# Recognizing the MGS-like domain of PurH

A surface that mixes helices, strands and loops poses a compound problem: a partner must satisfy backbone hydrogen bonds, cover nonpolar side chains and accommodate nearby charges all at once. Here the surface belongs to the MGS-like domain of the bifunctional purine biosynthesis protein PurH from Bacillus cereus, and the partner is a 63-residue minibinder.

Target sequence: MKKRALVSVSDKTGVVEFVKGLLEQGIEVISTGGTKKLLEENGLQVIGISEVTGFPEIMDGRVKTLHPNIHGGLLAVRDNETHVAQMNELGIEPIDFVIVNLYPFKETIAKPDVTFADAIENIDIGGPTMIRSAAKNHKFVSVIV

Starting binder: DDTKEVLRIDLEDAKGEARTLVVRYDDDHDVFFFFIDGGFVALVPRENVPIVVPLLVRLLRNQ

Backbone model:
Amino acid sequence: MKKRALVSVSDKTGVVEFVKGLLEQGIEVISTGGTKKLLEENGLQVIGISEVTGFPEIMDGRVKTLHPNIHGGLLAVRDNETHVAQMNELGIEPIDFVIVNLYPFKETIAKPDVTFADAIENIDIGGPTMIRSAAKNHKFVSVIV
Amino acid sequence: DDTKEVLRIDLEDAKGEARTLVVRYDDDHDVFFFFIDGGFVALVPRENVPIVVPLLVRLLRNQ
């Protein structure tokens, strides 16, 4: 089954190689702004987020992932027939991976006794809304930081 | 803590420095926690683990 990854990083270190690996695995990559430009400059074929939402990135890129087509793809319970039917009716595609940089993770997460609740809390506090959506749907969506 | 270590990969990066990938399994939530050098980097459902492990190994080797 074909999978999709949303890649939106501010620190571009390693992102070209990581996305190359995703594409080699047959995973489609959705990307935004400067990340998209960098990936395309390195010859990597990615889908622009505006192609997924049908809306341009606006407010100098501050509004780019706040769209039902993105969050529906992150939040759908994939074994729920009603959710699947809604996705099909509305043309919403699943998003299986979210790759972002998260600022405050090292100190709390580096503890050897970190729990599921601790990890989710740190994602919720330090991440964008799409990371919170992906983590809420962790049965189906990978969050990579 | 009810997570269990299920995978540990020790390797060298491109500069010859030691790096470690550890995967821990949370039985209660059926989800996998990924750590690089002790720092949390990913929360991954079971079906995606075979995809994410090689991607992170390659990233580490090329750093």

Nothing here rests on measurement; every structure and effect is predicted. Each step mutates the working design, the best binder so far, and is judged against it.

## 1. Position 42

Once alanine 42 is changed to methionine, predicted affinity is lower, so alanine stays. Methionine keeps the contact with target Ile144 and reaches Phe18, but binder Val44, Glu47 and Val52 lose contacts. Position 42 lies in the strand that pairs with the target, where extra bulk may unsettle the surrounding fit.

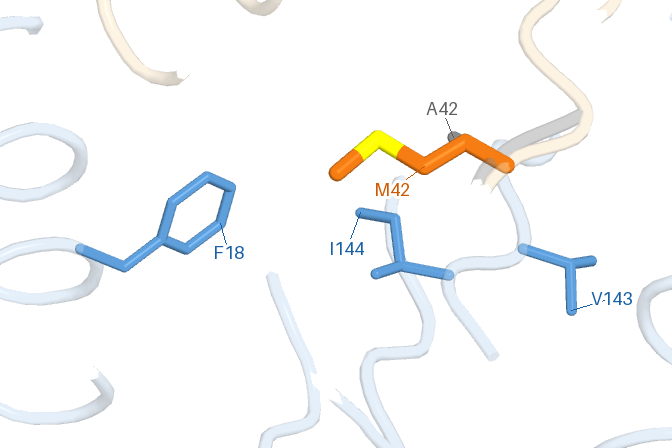
Alanine 42 to methionine beside target Phe18, Val143 and Ile144, with the old side chain gray, the new orange and target residues blue. Only one of the repeated predictions is pictured each time, with dashes for its possible hydrogen bonds; the text follows the consensus of the predictions, so the two can differ.

## 2. Positions 1 and 55

As I read the prediction, aspartate 1 to glutamate with leucine 55 to valine is a non-event for binding. Valine covers the same target helix residues as leucine, Phe18, Gly21 and Leu22, while glutamate only grazes target Asp113. Neither is kept.

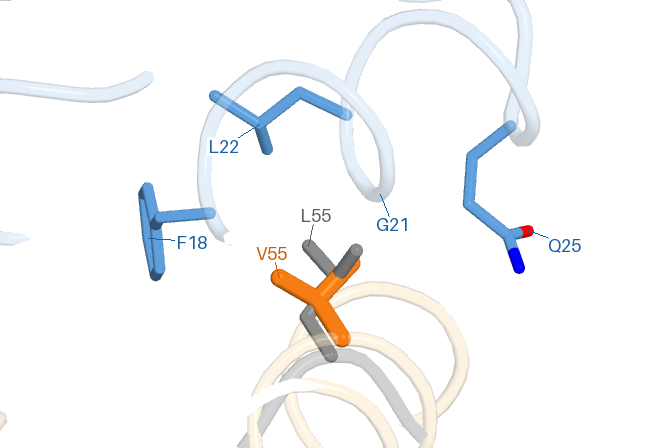
Leucine 55 to valine beside target Phe18, Gly21, Leu22 and Gln25.

## 3. Positions 17, 29 and 47

With glutamate 17 to arginine, histidine 29 to tyrosine and glutamate 47 to glutamine in place, the modelled binder appears to match the working design, which stands. Binder Arg17 finds no lasting partner, and loop residue Tyr29 adds target His138 to its Phe116 contact. Position 47 trades a salt bridge with target Lys3 for a hydrogen bond to the Lys139 backbone.

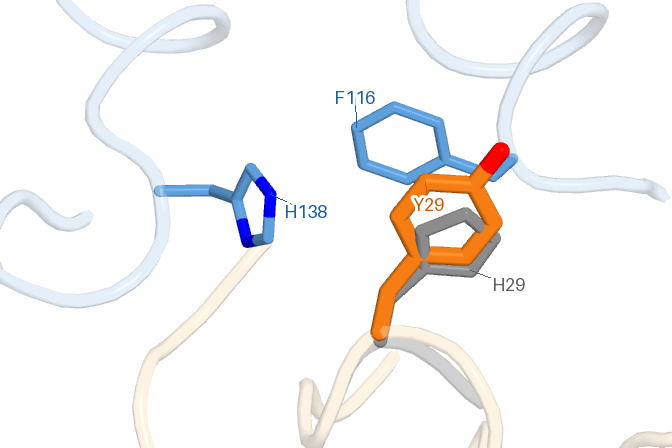
Histidine 29 to tyrosine beside target Phe116 and His138.

## 4. Positions 29, 40 and 45

The variant with histidine 29 to tyrosine, phenylalanine 40 to tryptophan and proline 45 to leucine loses predicted affinity and is dropped. Tryptophan exchanges target Ile123 for Val145. Leucine still meets target Lys139 through Val141, but nearby binder residues lose contacts. Proline's rigidity may matter, although this combination cannot assign blame.

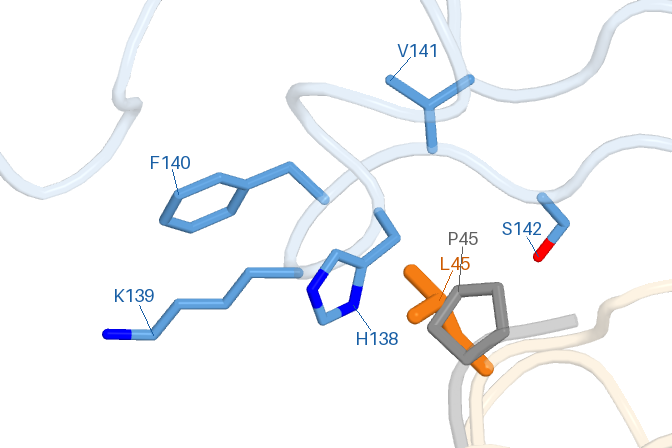
Proline 45 to leucine beside target His138 through Ser142.

## 5. Positions 26, 58 and 62

Once aspartate 26 to valine, arginine 58 to serine and asparagine 62 to alanine are in the sequence, affinity is expected to be about unchanged. Salt bridges to target Glu17 and Glu24 disappear, as does a hydrogen bond to the former. The pose shifts and binder Leu56 and Leu59 gain packing, perhaps compensating. The working design stands.

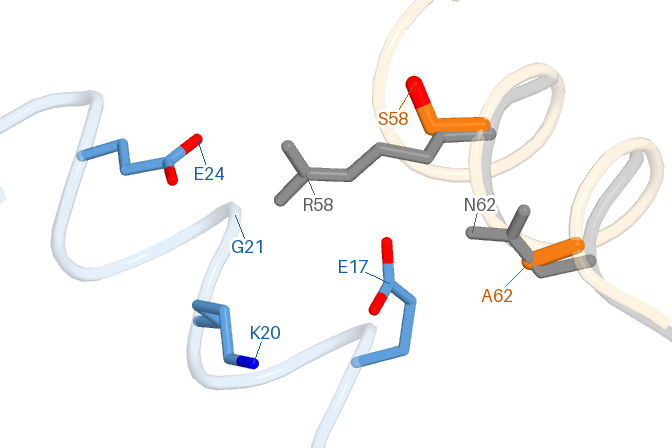
Arginine 58 to serine and asparagine 62 to alanine beside target Glu17 and Glu24.

## 6. Position 56

The way I see it, leucine 56 to tyrosine is a predicted gain for binding. Leucine, on the binder helix, only brushes target Phe18, whereas tyrosine rests against it, suggesting that the larger ring bridges a gap. Binder Ile51 also gains a backbone hydrogen bond to target Gln25, though Val52 leaves target Ile144. Tyr56 is carried forward.

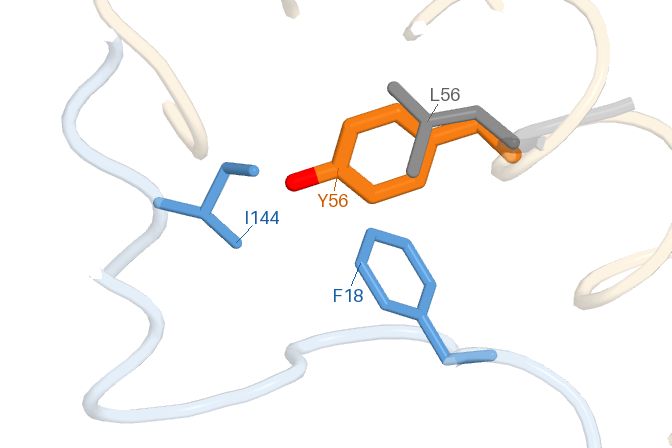
Leucine 56 to tyrosine beside target Phe18 and Ile144.

## 7. Positions 17, 36 and 43

With glutamate 17 to arginine, isoleucine 36 to valine and leucine 43 to glutamine in place, the binder is predicted to match the working design. Arginine forms a salt bridge with target Glu107, and valine meets target Pro104. Glutamine preserves backbone pairing with target Val143, but packing on target Ile123, Val114 and Phe116 is lost. These changes may cancel, and the set is left aside.

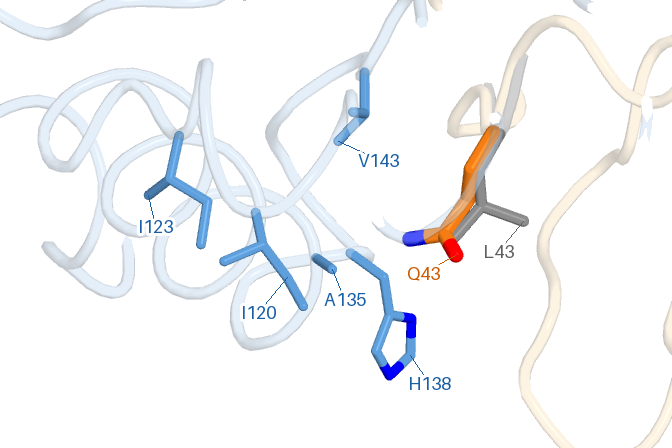
Leucine 43 to glutamine beside target Ile123, His138 and Val143.

## 8. Positions 43, 50 and 60

The variant with leucine 43 to threonine, proline 50 to tyrosine and leucine 60 to tryptophan loses a great deal of predicted affinity and is discarded. Beforehand, binder Leu43 pairs with the target strand, while Pro50 and Leu60 make little or no steady contact. The new complex is too uncertain for its contacts to explain the loss.

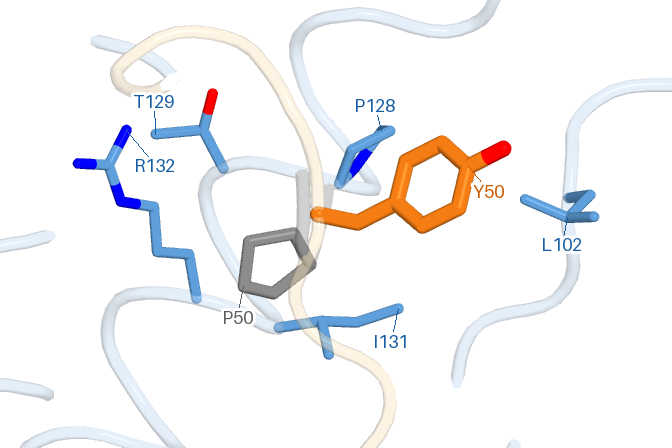
Proline 50 to tyrosine, with the old binder laid onto the new pose, near target Leu102, Pro128 and Arg132.

## 9. Positions 29, 44 and 48

Once histidine 29 to tryptophan, valine 44 to asparagine and asparagine 48 to proline are in the sequence, computed affinity is far lower, and all are rejected. Tryptophan adds target His138, and the new asparagine hydrogen-bonds to target Ser142. Proline, however, forfeits hydrogen bonds to target Lys3 and Ser142 and may distort the binder helix. It is a plausible cause, but is not tested alone.

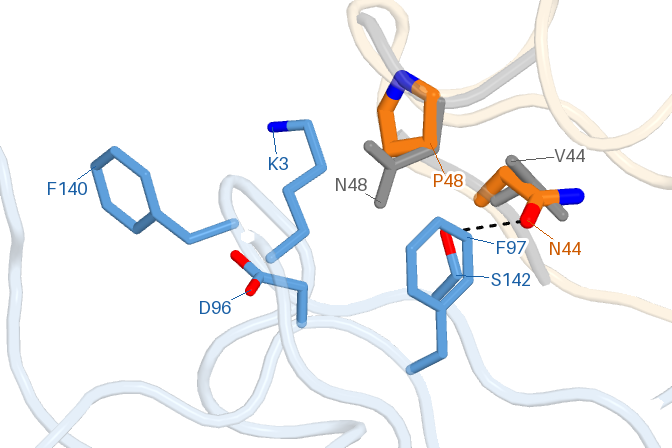
Asparagine 48 to proline and valine 44 to asparagine beside target Lys3, Phe97 and Ser142.

## 10. Positions 17 and 59

I read glutamate 17 to arginine with leucine 59 to tyrosine as neutral for predicted binding. Arginine meets target Phe105, while tyrosine adds target Phe18 and a hydrogen bond to the Tyr103 backbone. Binder Tyr56 meanwhile loses its hold on Phe18, so one ring may simply replace another. The working design stands.

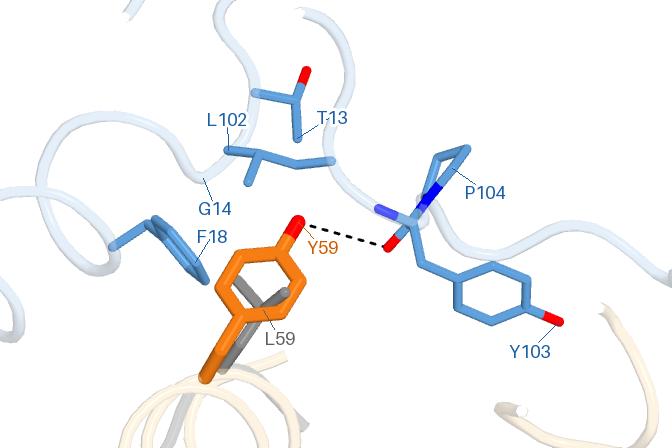
Leucine 59 to tyrosine beside target Gly14, Phe18, Leu102 and Tyr103.

## 11. Positions 29, 58 and 62

With histidine 29 to tyrosine, arginine 58 to serine and asparagine 62 to alanine in place, the modelled binder appears level with the working design, which is retained. The polar links to target Glu17 and Glu24 vanish again, as binder Tyr29 and Asp1 gain contacts. Competition from water may make those links worth little.

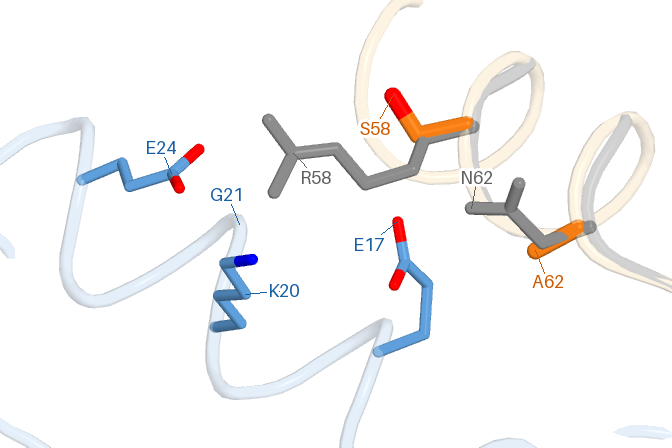
Arginine 58 to serine and asparagine 62 to alanine beside target Glu17, Lys20 and Glu24.

## 12. Positions 36, 43 and 59

The variant with isoleucine 36 to valine, leucine 43 to glutamine and leucine 59 to tyrosine gains predicted affinity and becomes the working design. The pose shifts: tyrosine covers target Gly14, Glu17 and Phe18, binder Arg58 engages the target helix more fully, and contacts with target Val114 and Phe116 lapse. Valine has no steady partner, and glutamine keeps the backbone pairing. All three appear in neutral steps, there alongside binder Arg17, so the benefit seems to depend on context.

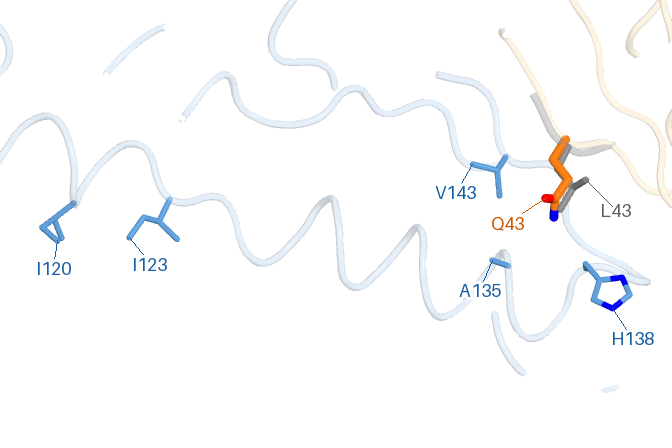
Leucine 43 to glutamine beside target Ile120, Ile123 and Val143.

## 13. Position 60

Once leucine 60 is changed to isoleucine, predicted affinity is essentially unchanged, and leucine stays. Neither isomer makes lasting contact with the target from this helix position, which probably explains the indifference.

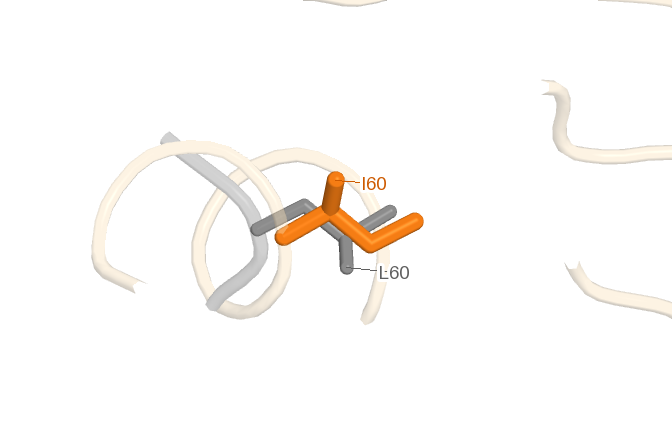
Leucine 60 to isoleucine, with no target residue near enough to draw.

## 14. Positions 47 and 54

To my eye, glutamate 47 to glutamine with proline 54 to alanine is a gain for modelled binding, and both are kept. Glutamine again swaps the salt bridge with target Lys3 for a hydrogen bond to the Lys139 backbone. Alanine only skims target Gln25, but may suit the binder helix better than proline. Their contributions cannot be separated.

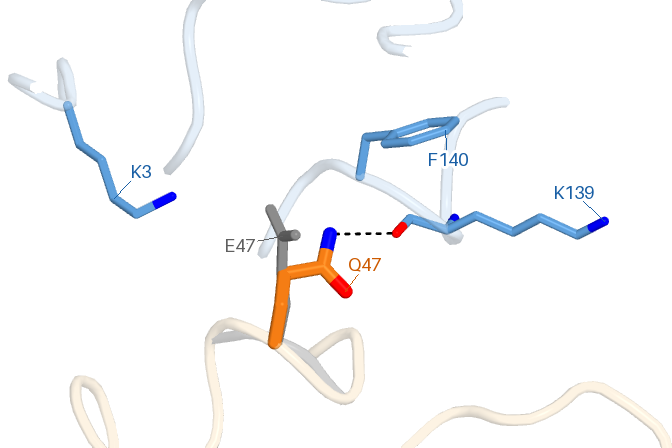
Glutamate 47 to glutamine beside target Lys3, Lys139 and Phe140.

## 15. Position 59

With the reversion of tyrosine 59 to leucine in place, the binder is predicted to underperform the working design. Leucine holds target Glu17 and Phe18 and reaches Phe105, but leaves Gly14; binder Asn62 also loses its contact. A flat ring may cover the glycine better in this pose, although leucine reaches it in earlier designs. Tyrosine stays.

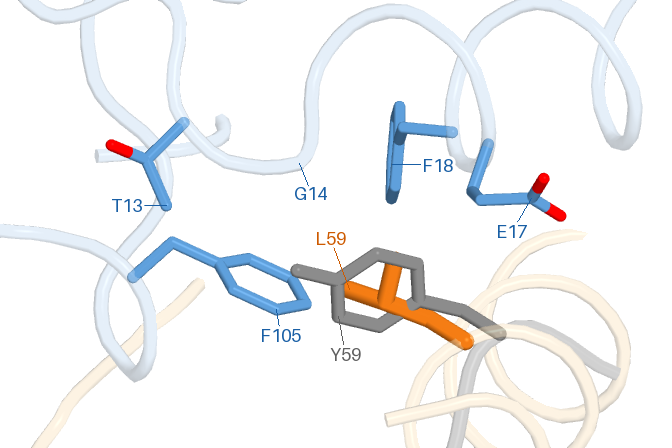
Tyrosine 59 to leucine beside target Gly14, Glu17, Phe18 and Phe105.

## 16. Positions 12, 29 and 35

The variant with glutamate 12 to arginine, histidine 29 to tyrosine and phenylalanine 35 to tyrosine keeps about the same predicted affinity and is not adopted. Before and after, binder positions 12 and 35 lack steady partners, and position 29 merely grazes target His138.

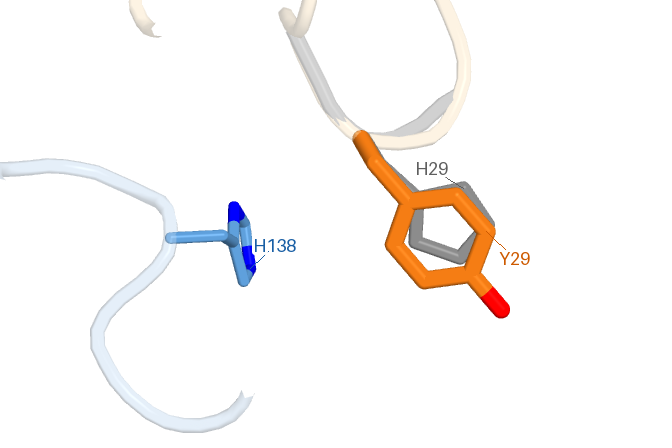
Histidine 29 to tyrosine beside target His138.

## What the site asks of a binder

The best design comes from step 14 and is predicted to bind far better than the start. Its new residues are Val36, Gln43, Gln47, Ala54, Tyr56 and Tyr59.

Final binder: DDTKEVLRIDLEDAKGEARTLVVRYDDDHDVFFFFVDGGFVAQVPRQNVPIVVALYVRYLRNQ

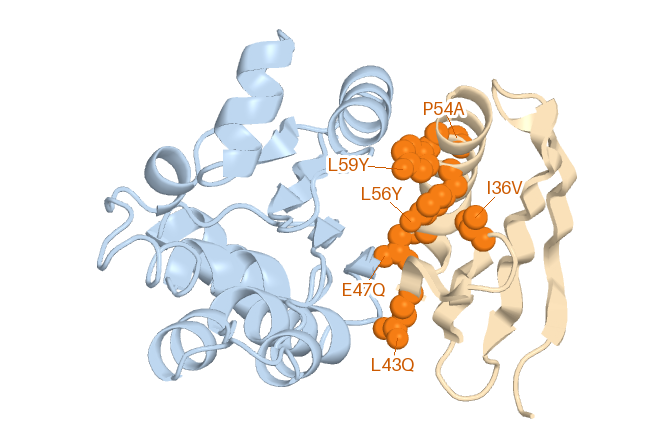
The final complex, with the target pale blue, the binder pale orange and side chains that differ from the start as orange spheres.

The predictions favor a paired strand backed by a helix. Binder Val41 and Gln43 bond backbone to backbone with target Val145 and Val143, and a small Ala42 sits on target Ile144. Binder Pro45 fits the target loop around Phe140, while the amides Gln47 and Asn48 bond to the target's Lys139 backbone and Ser142.

Along the binder helix, the favored design sets aliphatic Ile51 and Val52 against target Phe97, and gathers Leu55 and the aromatic Tyr56 and Tyr59 around target Phe18. The tyrosines have support from single mutations, Tyr59 only in the later background. Salt bridges from binder Arg58 seem dispensable in the earlier designs, and tyrosine at 29 shows no evident benefit. The predictions argue against bulk at 42 and, less certainly, against proline at 48, replacing Pro45, or combining Thr43 with large aromatics at 50 and 60.